The target is a translation elongation factor IF5A C-terminal domain-containing protein from Rachicladosporium.

Target sequence: MADEAQPVDRKRELQLSTLKDDGTLVLLNPDGSTYDDLKLPDNDTGKRIKKLYDLGHIFNVVVQTDDNGKDEVVDVVGTS

Starting nanobody, numbered sequentially rather than by an antibody scheme: QVQLVESGGGLVQAGDSLRLSCAASGRTYSNYADGWFRQALGKEREFVAVINSNDGSTYYTDSVKGRFTISRDNAKNTVYLQMNSLKPEDTAVYYCARANYLLLEDGEDEILYNYWGQGTQVTVSS

The two are predicted to dock like this:
């Protein structure tokens, strides 16, 4: 841990527009374009997203980008 | 990226009062909810109470209404559970939890809470 640098915080909050039946997350970029490369994760965060979506909540999905440019869903938060 | 630490648990007698504390650290959103859950030995974890950050609205499970009060100190980023008139049935591990959004009637649903504490034991002897 002391020799390993803390990962750069490459997190962004993107509003969920649509959760497709195949598990695809249709996210909204700040410029209004869509980003649909990611699937609902098979973990508690994914269950939370599904629950919030089914309840009709408007919320953001937190996407983290690693050093290789790979994105993953890491959290869900309310809009402010 | 929120850490929750409960304290204040212990052994008390029926009829006593006890106050639990849950100190939060890390990122805090403008809208959030803090809840208390409890798990008695051999039982599923159950909802106790929730408080919203925006207006301080609260919701309680029926078995604690009138005896327990959830409250919050914003300056300390700490939520409390004041437990009065304790009964042996209140014996459980108490967990605090935080959701990164406001919760309404759905605050009873554990899946909606993003972060959880490690729990503190409350034991009420007769």
């Amino acid at each position: 841990m002391a020799d390993e640098a803390q990962p750069v915080d490459r997190k962004r909050e993107l509003q969920l527009s649509t959760l497709k039946d195949d598990g695809t997350l249709v996210l909204l970029n700040p410029d209004g374009s869509t980003y649909d490369d990611l699937k609902l994760p098979d973990n508690d965060t994914g269950k939370r997203i599904k629950k919030l979506y089914d309840l009709g909540h408007i919320f953001n999905v937190v996407v983290q980008t690693d050093d290789n440019g790979k994105d993953e869903v890491v959290d869900v938060v309310g809009t402010s | 990226q929120v850490q929750l630490v409960e304290s204040g648990g212990g052994l008390v007698q029926a009829g006593d009062s006890l106050r639990l504390s849950c100190a939060a650290s890390g990122r805090t959103y403008s809208n959030y909810a803090d809840g208390w859950f409890r798990q008695a030995l051999g039982k599923e974890r159950e909802f106790v109470a929730v408080i919203n950050s925006n207006d301080g609205s609260t919701y309680y499970t029926d078995s604690v209404k009138g005896r327990f009060t959830i409250s919050r100190d914003n300056a300390k980023n700490t939520v409390y559970l004041q437990m009065n008139s304790l009964k042996p049935e209140d014996t459980a591990v108490y967990y605090c939890a935080r959701a990164n959004y406001l919760l309404l009637e759905d605050g009873e649903d554990e899946i909606l809470y993003n972060y959880w504490g490690q729990g503190t034991q409350v034991t009420v002897s007769s």

Every structure here, and every gain, loss or lack of change in binding, is a computational estimate rather than a measurement.

## Position 101

What does Y to F at position 101 do to the binder's CDR3, where tyrosine rests against target L52, V77 and G78? It is predicted to weaken binding, so the starting design remains the baseline. Phenylalanine keeps those contacts and adds target R48 and V76. The contacts don't explain the loss, though the missing hydroxyl may matter.

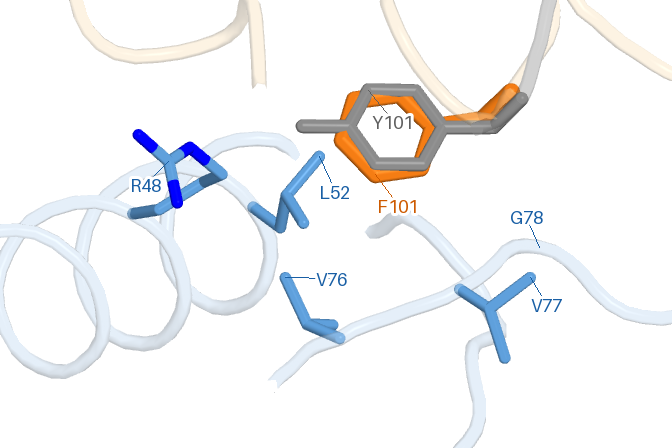
Y to F at position 101 near R48, L52, V76, V77 and G78, with the old side chain gray, the new one orange and target residues blue. These views use one predicted model apiece and draw its polar contacts as dashes; only those that persist from model to model count as bonds in the text.

## Positions 29, 112 and 115

How does a mutant fare with Y to F at position 29, L to F at 112 and Y to S at 115? The original residues respectively touch target V77, lie against K51 and L52, and hydrogen-bond to D75. The combination is computed to be strongly unfavorable. No reliable complex emerges, and no single substitution can be blamed.

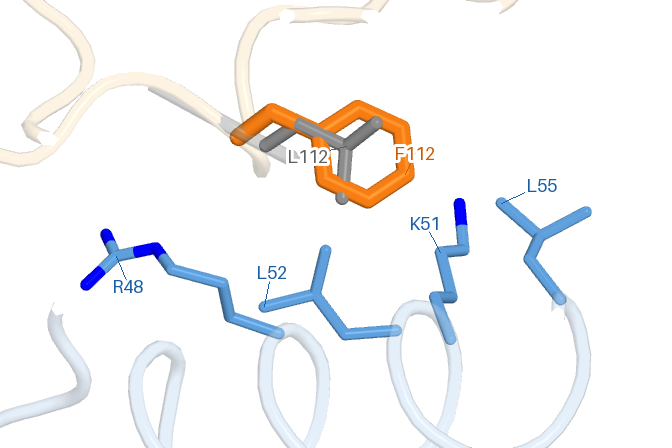
L to F at position 112, near target R48, K51, L52 and L55.

## Tyrosine at 114

Binder N114, in CDR3, hydrogen-bonds to target D75 and the backbone of V76, so what follows from N to Y at position 114? The mutant is far less likely to bind, by the model. Its placement is uncertain, perhaps because the large ring cannot fit where asparagine bonds.

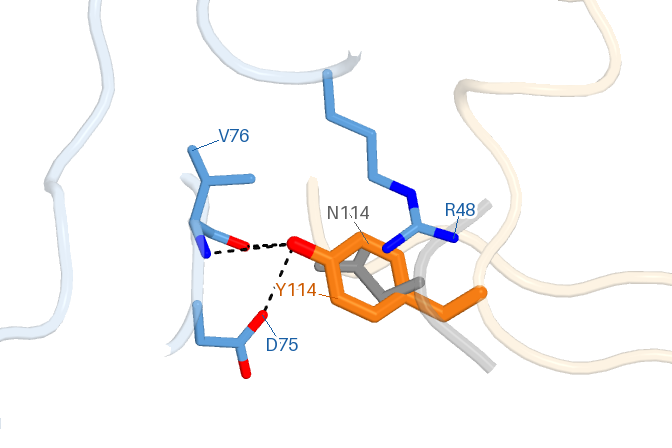
N to Y at position 114, near target R48, D75 and V76.

## Histidine at 114

What about N to H at position 114, replacing the same partner of target D75 and V76? This mutant is predicted to bind better and becomes the baseline. Histidine preserves the hydrogen bonds. Elsewhere, binder N31 gains a hydrogen bond to the target's T79 backbone and L112 reaches R48, while R27 loses its salt bridge to target E13, Y101 leaves G78 and I111 leaves K51. The compact polar ring may seat the loop better.

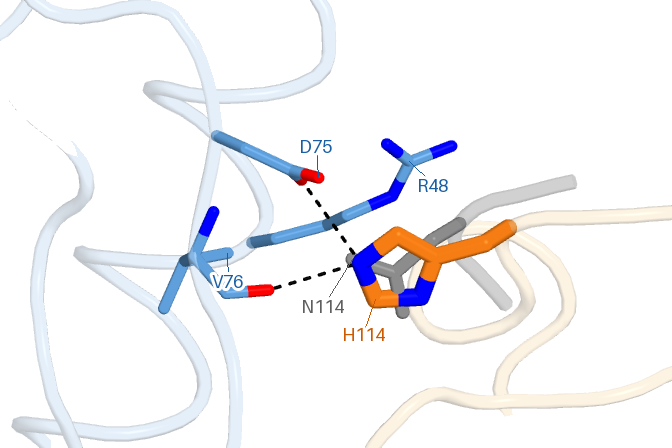
N to H at position 114, near target R48, D75 and V76.

## Glutamine at 114

With histidine now bonding to target D75 and V76, what does H to Q at position 114 do? It is computed to be unfavorable. Glutamine keeps those bonds and touches target R48, but binder L112 and Y113 lose their hold on that arginine. New contacts from binder R27, Y101 and Y115 apparently don't compensate.

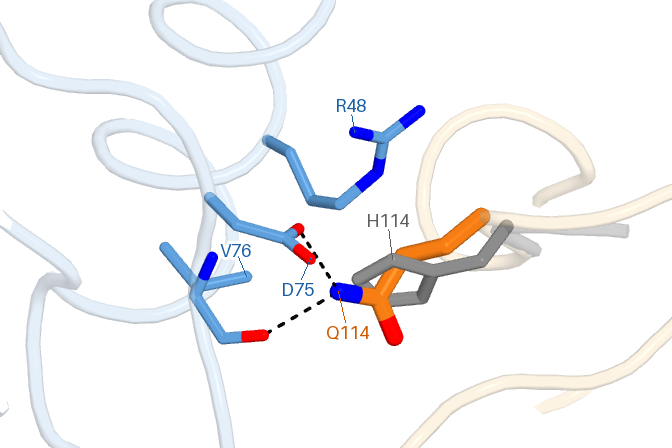
H to Q at position 114, near target R48, D75 and V76.

## Positions 29, 31 and 106

What comes of Y to R at position 29, N to L at 31 and D to G at 106? In CDR1, Y29 touches target V77 and N31 bonds to the T79 backbone; in CDR3, D106 lies against L55 and hydrogen-bonds to H57. The set is predicted to strengthen binding, and all three substitutions enter the baseline.

R29 keeps the V77 contact, forms a salt bridge with target E13 and bonds to the G78 backbone. L31 rests on target S80, and G106 only grazes L55, which binder E105 now covers. Charge pairing and extra room could both help, but their shares cannot be separated.

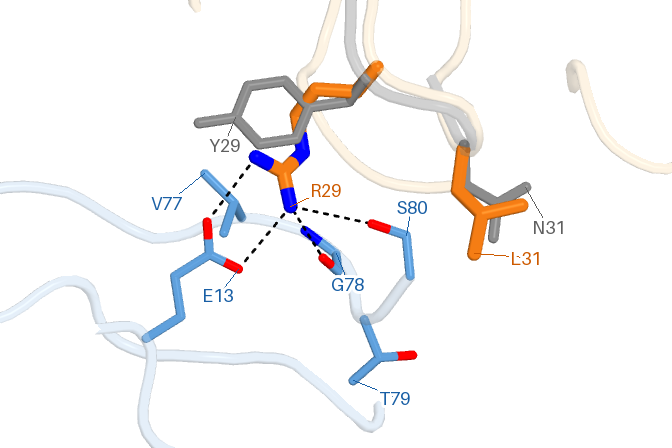
Y to R at position 29 and N to L at 31, near target E13, V77, G78, T79 and S80.

## Positions 100, 105 and 114

How do N to F at position 100, E to Y at 105 and H to D at 114 work together? N100 touches target V77 and bonds backbone to backbone with G78, E105 contacts L55 and H57, and H114 bonds to D75 and V76. The mutant is predicted to bind worse.

F100 loses V77, while Y105 adds contact with target L55 and H57. D114 trades its hydrogen bonds for a salt bridge with target R48 and sits near the like-charged D75. That repulsion is one plausible cause, though no substitution is isolated.

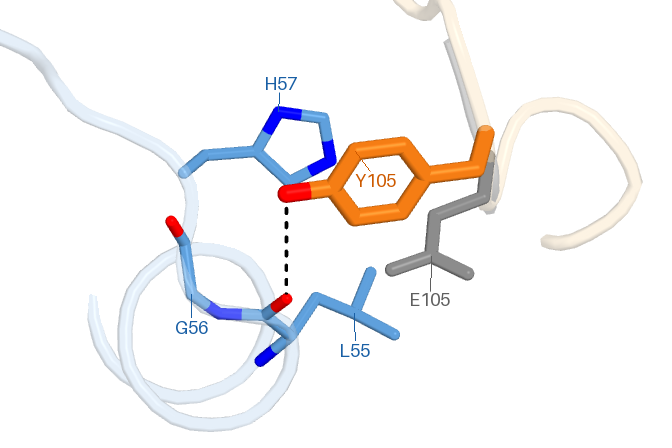
E to Y at position 105, near target L55, G56 and H57.

## Positions 101, 102 and 111

What happens with Y to T at position 101, L to Q at 102 and I to R at 111? Y101 lies against target L52, V76 and V77, L102 brushes H57, and I111 touches D44 and K47 while its backbone bonds to R48. Binding is predicted to weaken sharply, with no dependable arrangement of the chains. Losing the ring, or bringing arginine to a helix rich in positive charge, could be responsible.

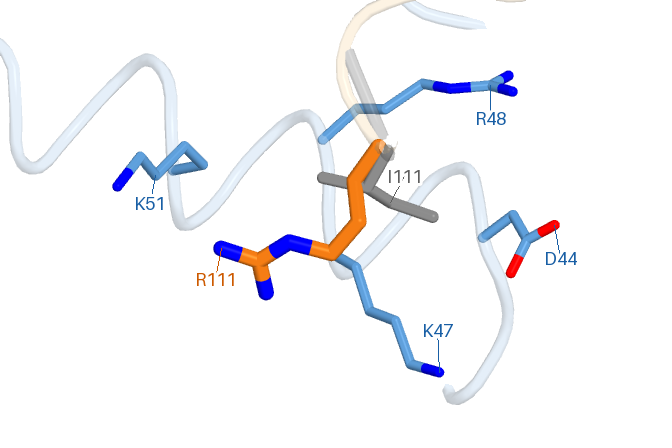
I to R at position 111, overlaid on the baseline's pose near target D44, K47, R48 and K51.

## Positions 31, 106 and 114

What is the effect of L to S at position 31, G to D at 106 and H to N at 114? The baseline residues respectively touch target S80, graze L55, and bond to D75 and V76. The result is computed to be highly unfavorable.

N114 keeps the bonds and D106 bonds to target H57, but S31 scarcely reaches S80. Binder E105 comes off target L55, and L112 off R48. The lost packing may outweigh the added hydrogen bond.

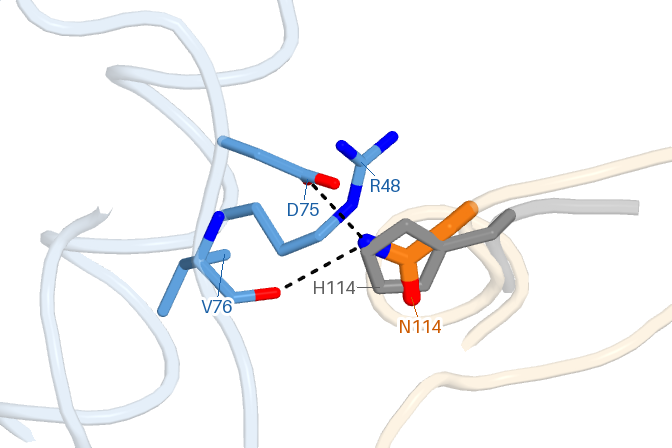
H to N at position 114, near target R48, D75 and V76.

## Position 100

Binder N100 touches target V77 and pairs with the G78 backbone, so what does N to V at position 100 do? By the model, binding becomes much less likely. The complex is poorly defined; valine, branched close to the main chain, may disturb the backbone pairing.

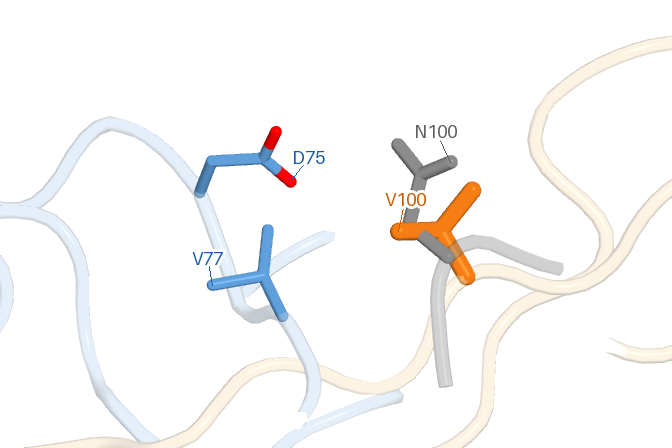
N to V at position 100, overlaid on the baseline's pose near target D75 and V77.

## Position 113

What about Y to R at position 113, where the binder's backbone hydrogen-bonds to target R48? The mutant is predicted to bind far worse and has no convincing placement. Arginine may repel R48, or tyrosine may be needed to shape the loop.

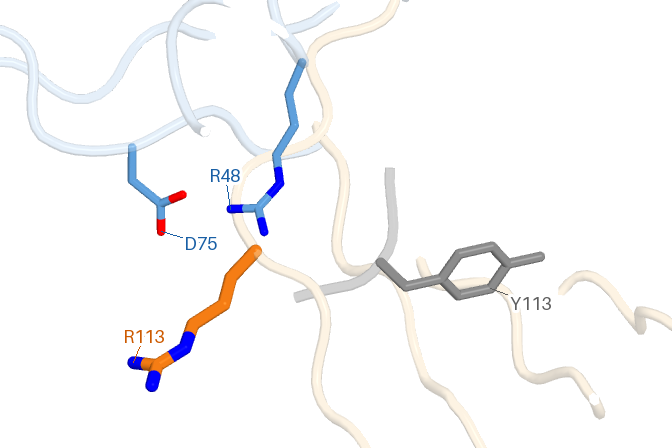
Y to R at position 113, overlaid on the baseline's pose near target R48 and D75.

## Position 112

Binder L112 nestles against target R48, K51 and L52, so how does L to A at position 112 fare? It is predicted to weaken binding. Alanine only skims R48, suggesting that this helix face needs a longer hydrophobic side chain.

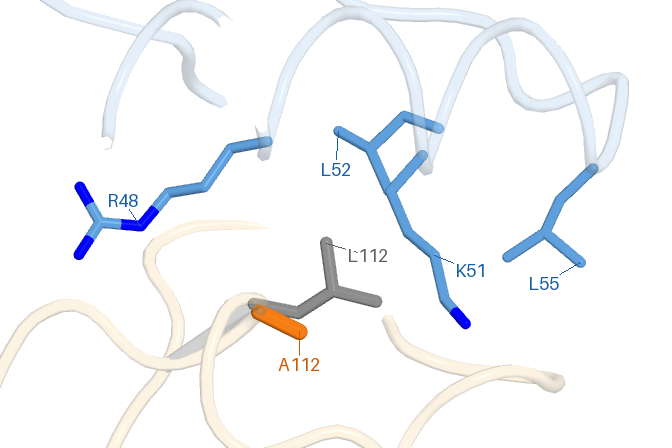
L to A at position 112, near target R48, K51, L52 and L55.

## Position 109

What follows from D to F at position 109, where aspartate leans on target K51 and forms a salt bridge with it? The substitution is computed to be very unfavorable. No trustworthy complex forms, plausibly because a bulky, neutral ring cannot balance the lysine's charge.

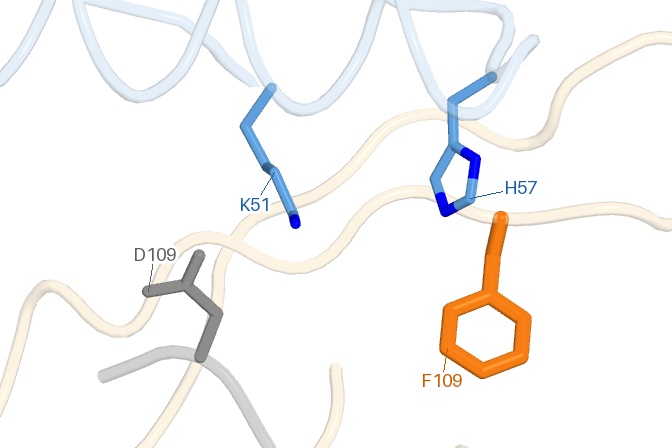
D to F at position 109, overlaid on the baseline's pose near target K51 and H57.

## Position 106

Binder G106 makes only faint contact with target L55, so what does G to L at position 106 bring? This mutant is predicted to bind much worse. Leucine reaches target L55 and H57, but binder E105 loses L55, as it does in mutants with aspartate here. Glycine may supply the space or flexibility that lets its neighbor settle.

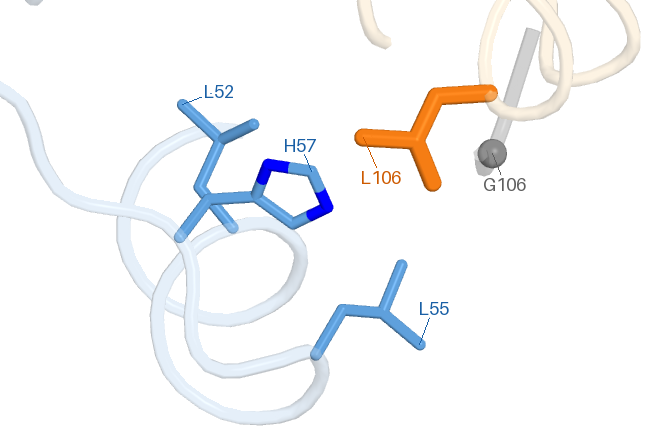
G to L at position 106, near target L52, L55 and H57.

## Position 111

What does I to E at position 111 do, given that isoleucine touches target D44 and K47 and bonds through its backbone to R48? The mutant is less likely to bind, by the model. Glutamate keeps the backbone bond and forms salt bridges with target K47 and K51. Such exposed pairs may not repay the lost hydrophobic packing.

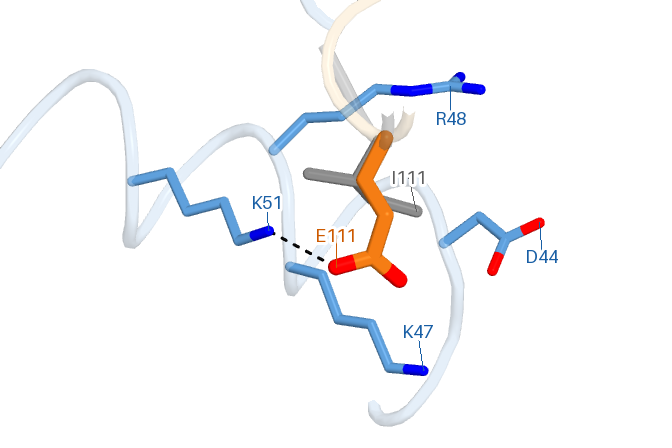
I to E at position 111, near target D44, K47, R48 and K51.

## Serine at 114

How does H to S at position 114 affect the residue that bonds to target D75 and V76? It is computed to be unfavorable. Serine, probably too short, loses those bonds and merely brushes target R48. Binder N100 also comes off V77, and Y113 loses its bond to R48.

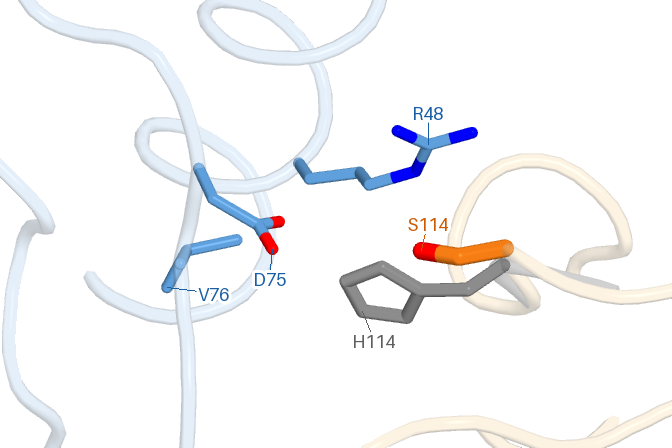
H to S at position 114, near target R48, D75 and V76.

## Positions 29, 102 and 112

What comes of R to I at position 29, L to Y at 102 and L to Q at 112? R29 engages target E13, V77 and G78, L102 grazes H57, and L112 lies on R48, K51 and L52. Together they are predicted to weaken binding greatly, leaving the complex unresolved. Removing a salt bridge and making a hydrophobic contact polar may both contribute.

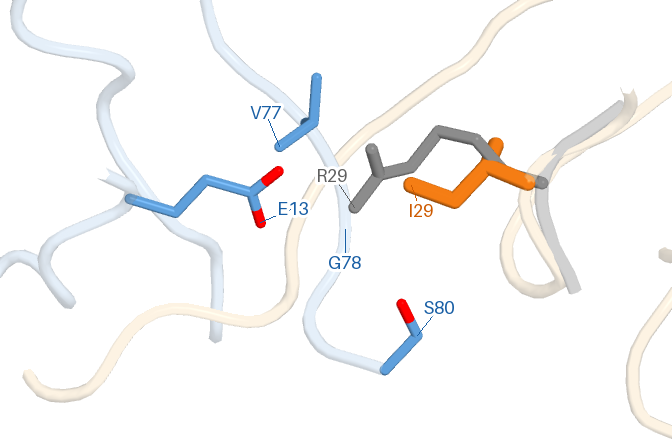
R to I at position 29, overlaid on the baseline's pose near target E13, V77, G78 and S80.

## Phenylalanine at 114

What happens with H to F at position 114, swapping the ring that bonds to target D75 and V76 for another? The mutant is predicted to bind far worse, with no credible docking position. Phenylalanine's side chain cannot hydrogen-bond and, like tyrosine's, may be too large.

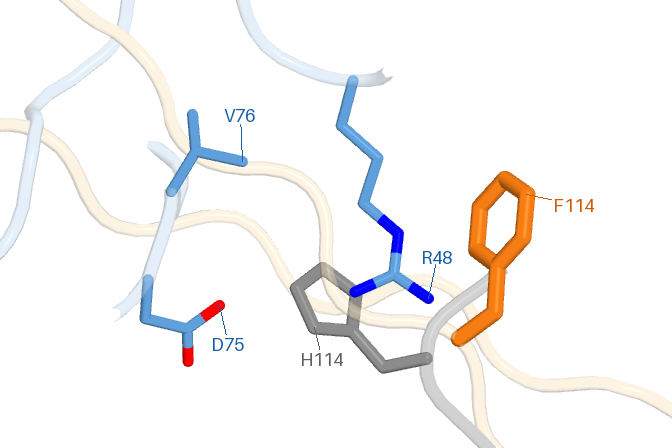
H to F at position 114, overlaid on the baseline's pose near target R48, D75 and V76.

## Positions 101, 103 and 114

How does a mutant with Y to F at position 101, L to Y at 103 and H to F at 114 fare? Y101 contacts target L52, V76 and V77, L103 skims H57, and H114 bonds to D75 and V76. The set is computed to be strongly unfavorable, and no reliable complex appears. F114 does the same alone, so it may suffice to explain this.

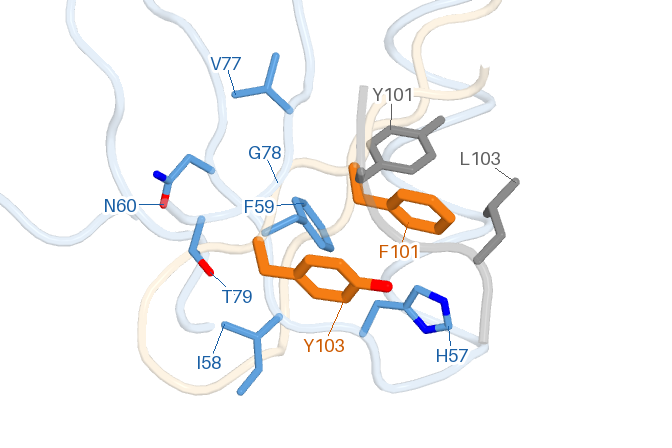
Y to F at position 101 and L to Y at 103, overlaid on the baseline's pose near target H57, I58, F59, N60, V77, G78 and T79.

## What the target wants

The best design carries Y to R at position 29, N to L at 31, D to G at 106 and N to H at 114. It is predicted to bind far better than the start, with a confidently modelled interface.

Its sequence: QVQLVESGGGLVQAGDSLRLSCAASGRTRSLYADGWFRQALGKEREFVAVINSNDGSTYYTDSVKGRFTISRDNAKNTVYLQMNSLKPEDTAVYYCARANYLLLEGGEDEILYHYWGQGTQVTVSS

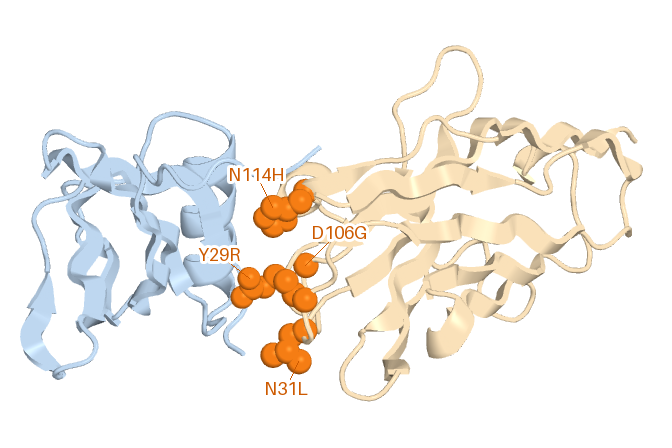
The whole final complex, with the target pale blue, the binder pale orange and side chains that differ from the start as orange spheres.

Along the target's strand from D75 to V77, the predictions favor histidine at binder position 114, asparagine at 100 and tyrosine at 101. Against the helix from D44 to L55, they favor hydrophobic I111 and L112, an acidic D109 facing K51, and Y113 with its backbone bonded to R48. R29 beside target E13, L31 on S80 and a small G106 are favored as a group.

The predictions argue against large rings or short side chains at binder position 114, valine at 100, arginine at 113, bulk at 106, shrinking L112 and replacing the charge at 109 with a ring. Added contacts are not enough: F101, L106 and E111 each make new ones, yet each is predicted to weaken binding.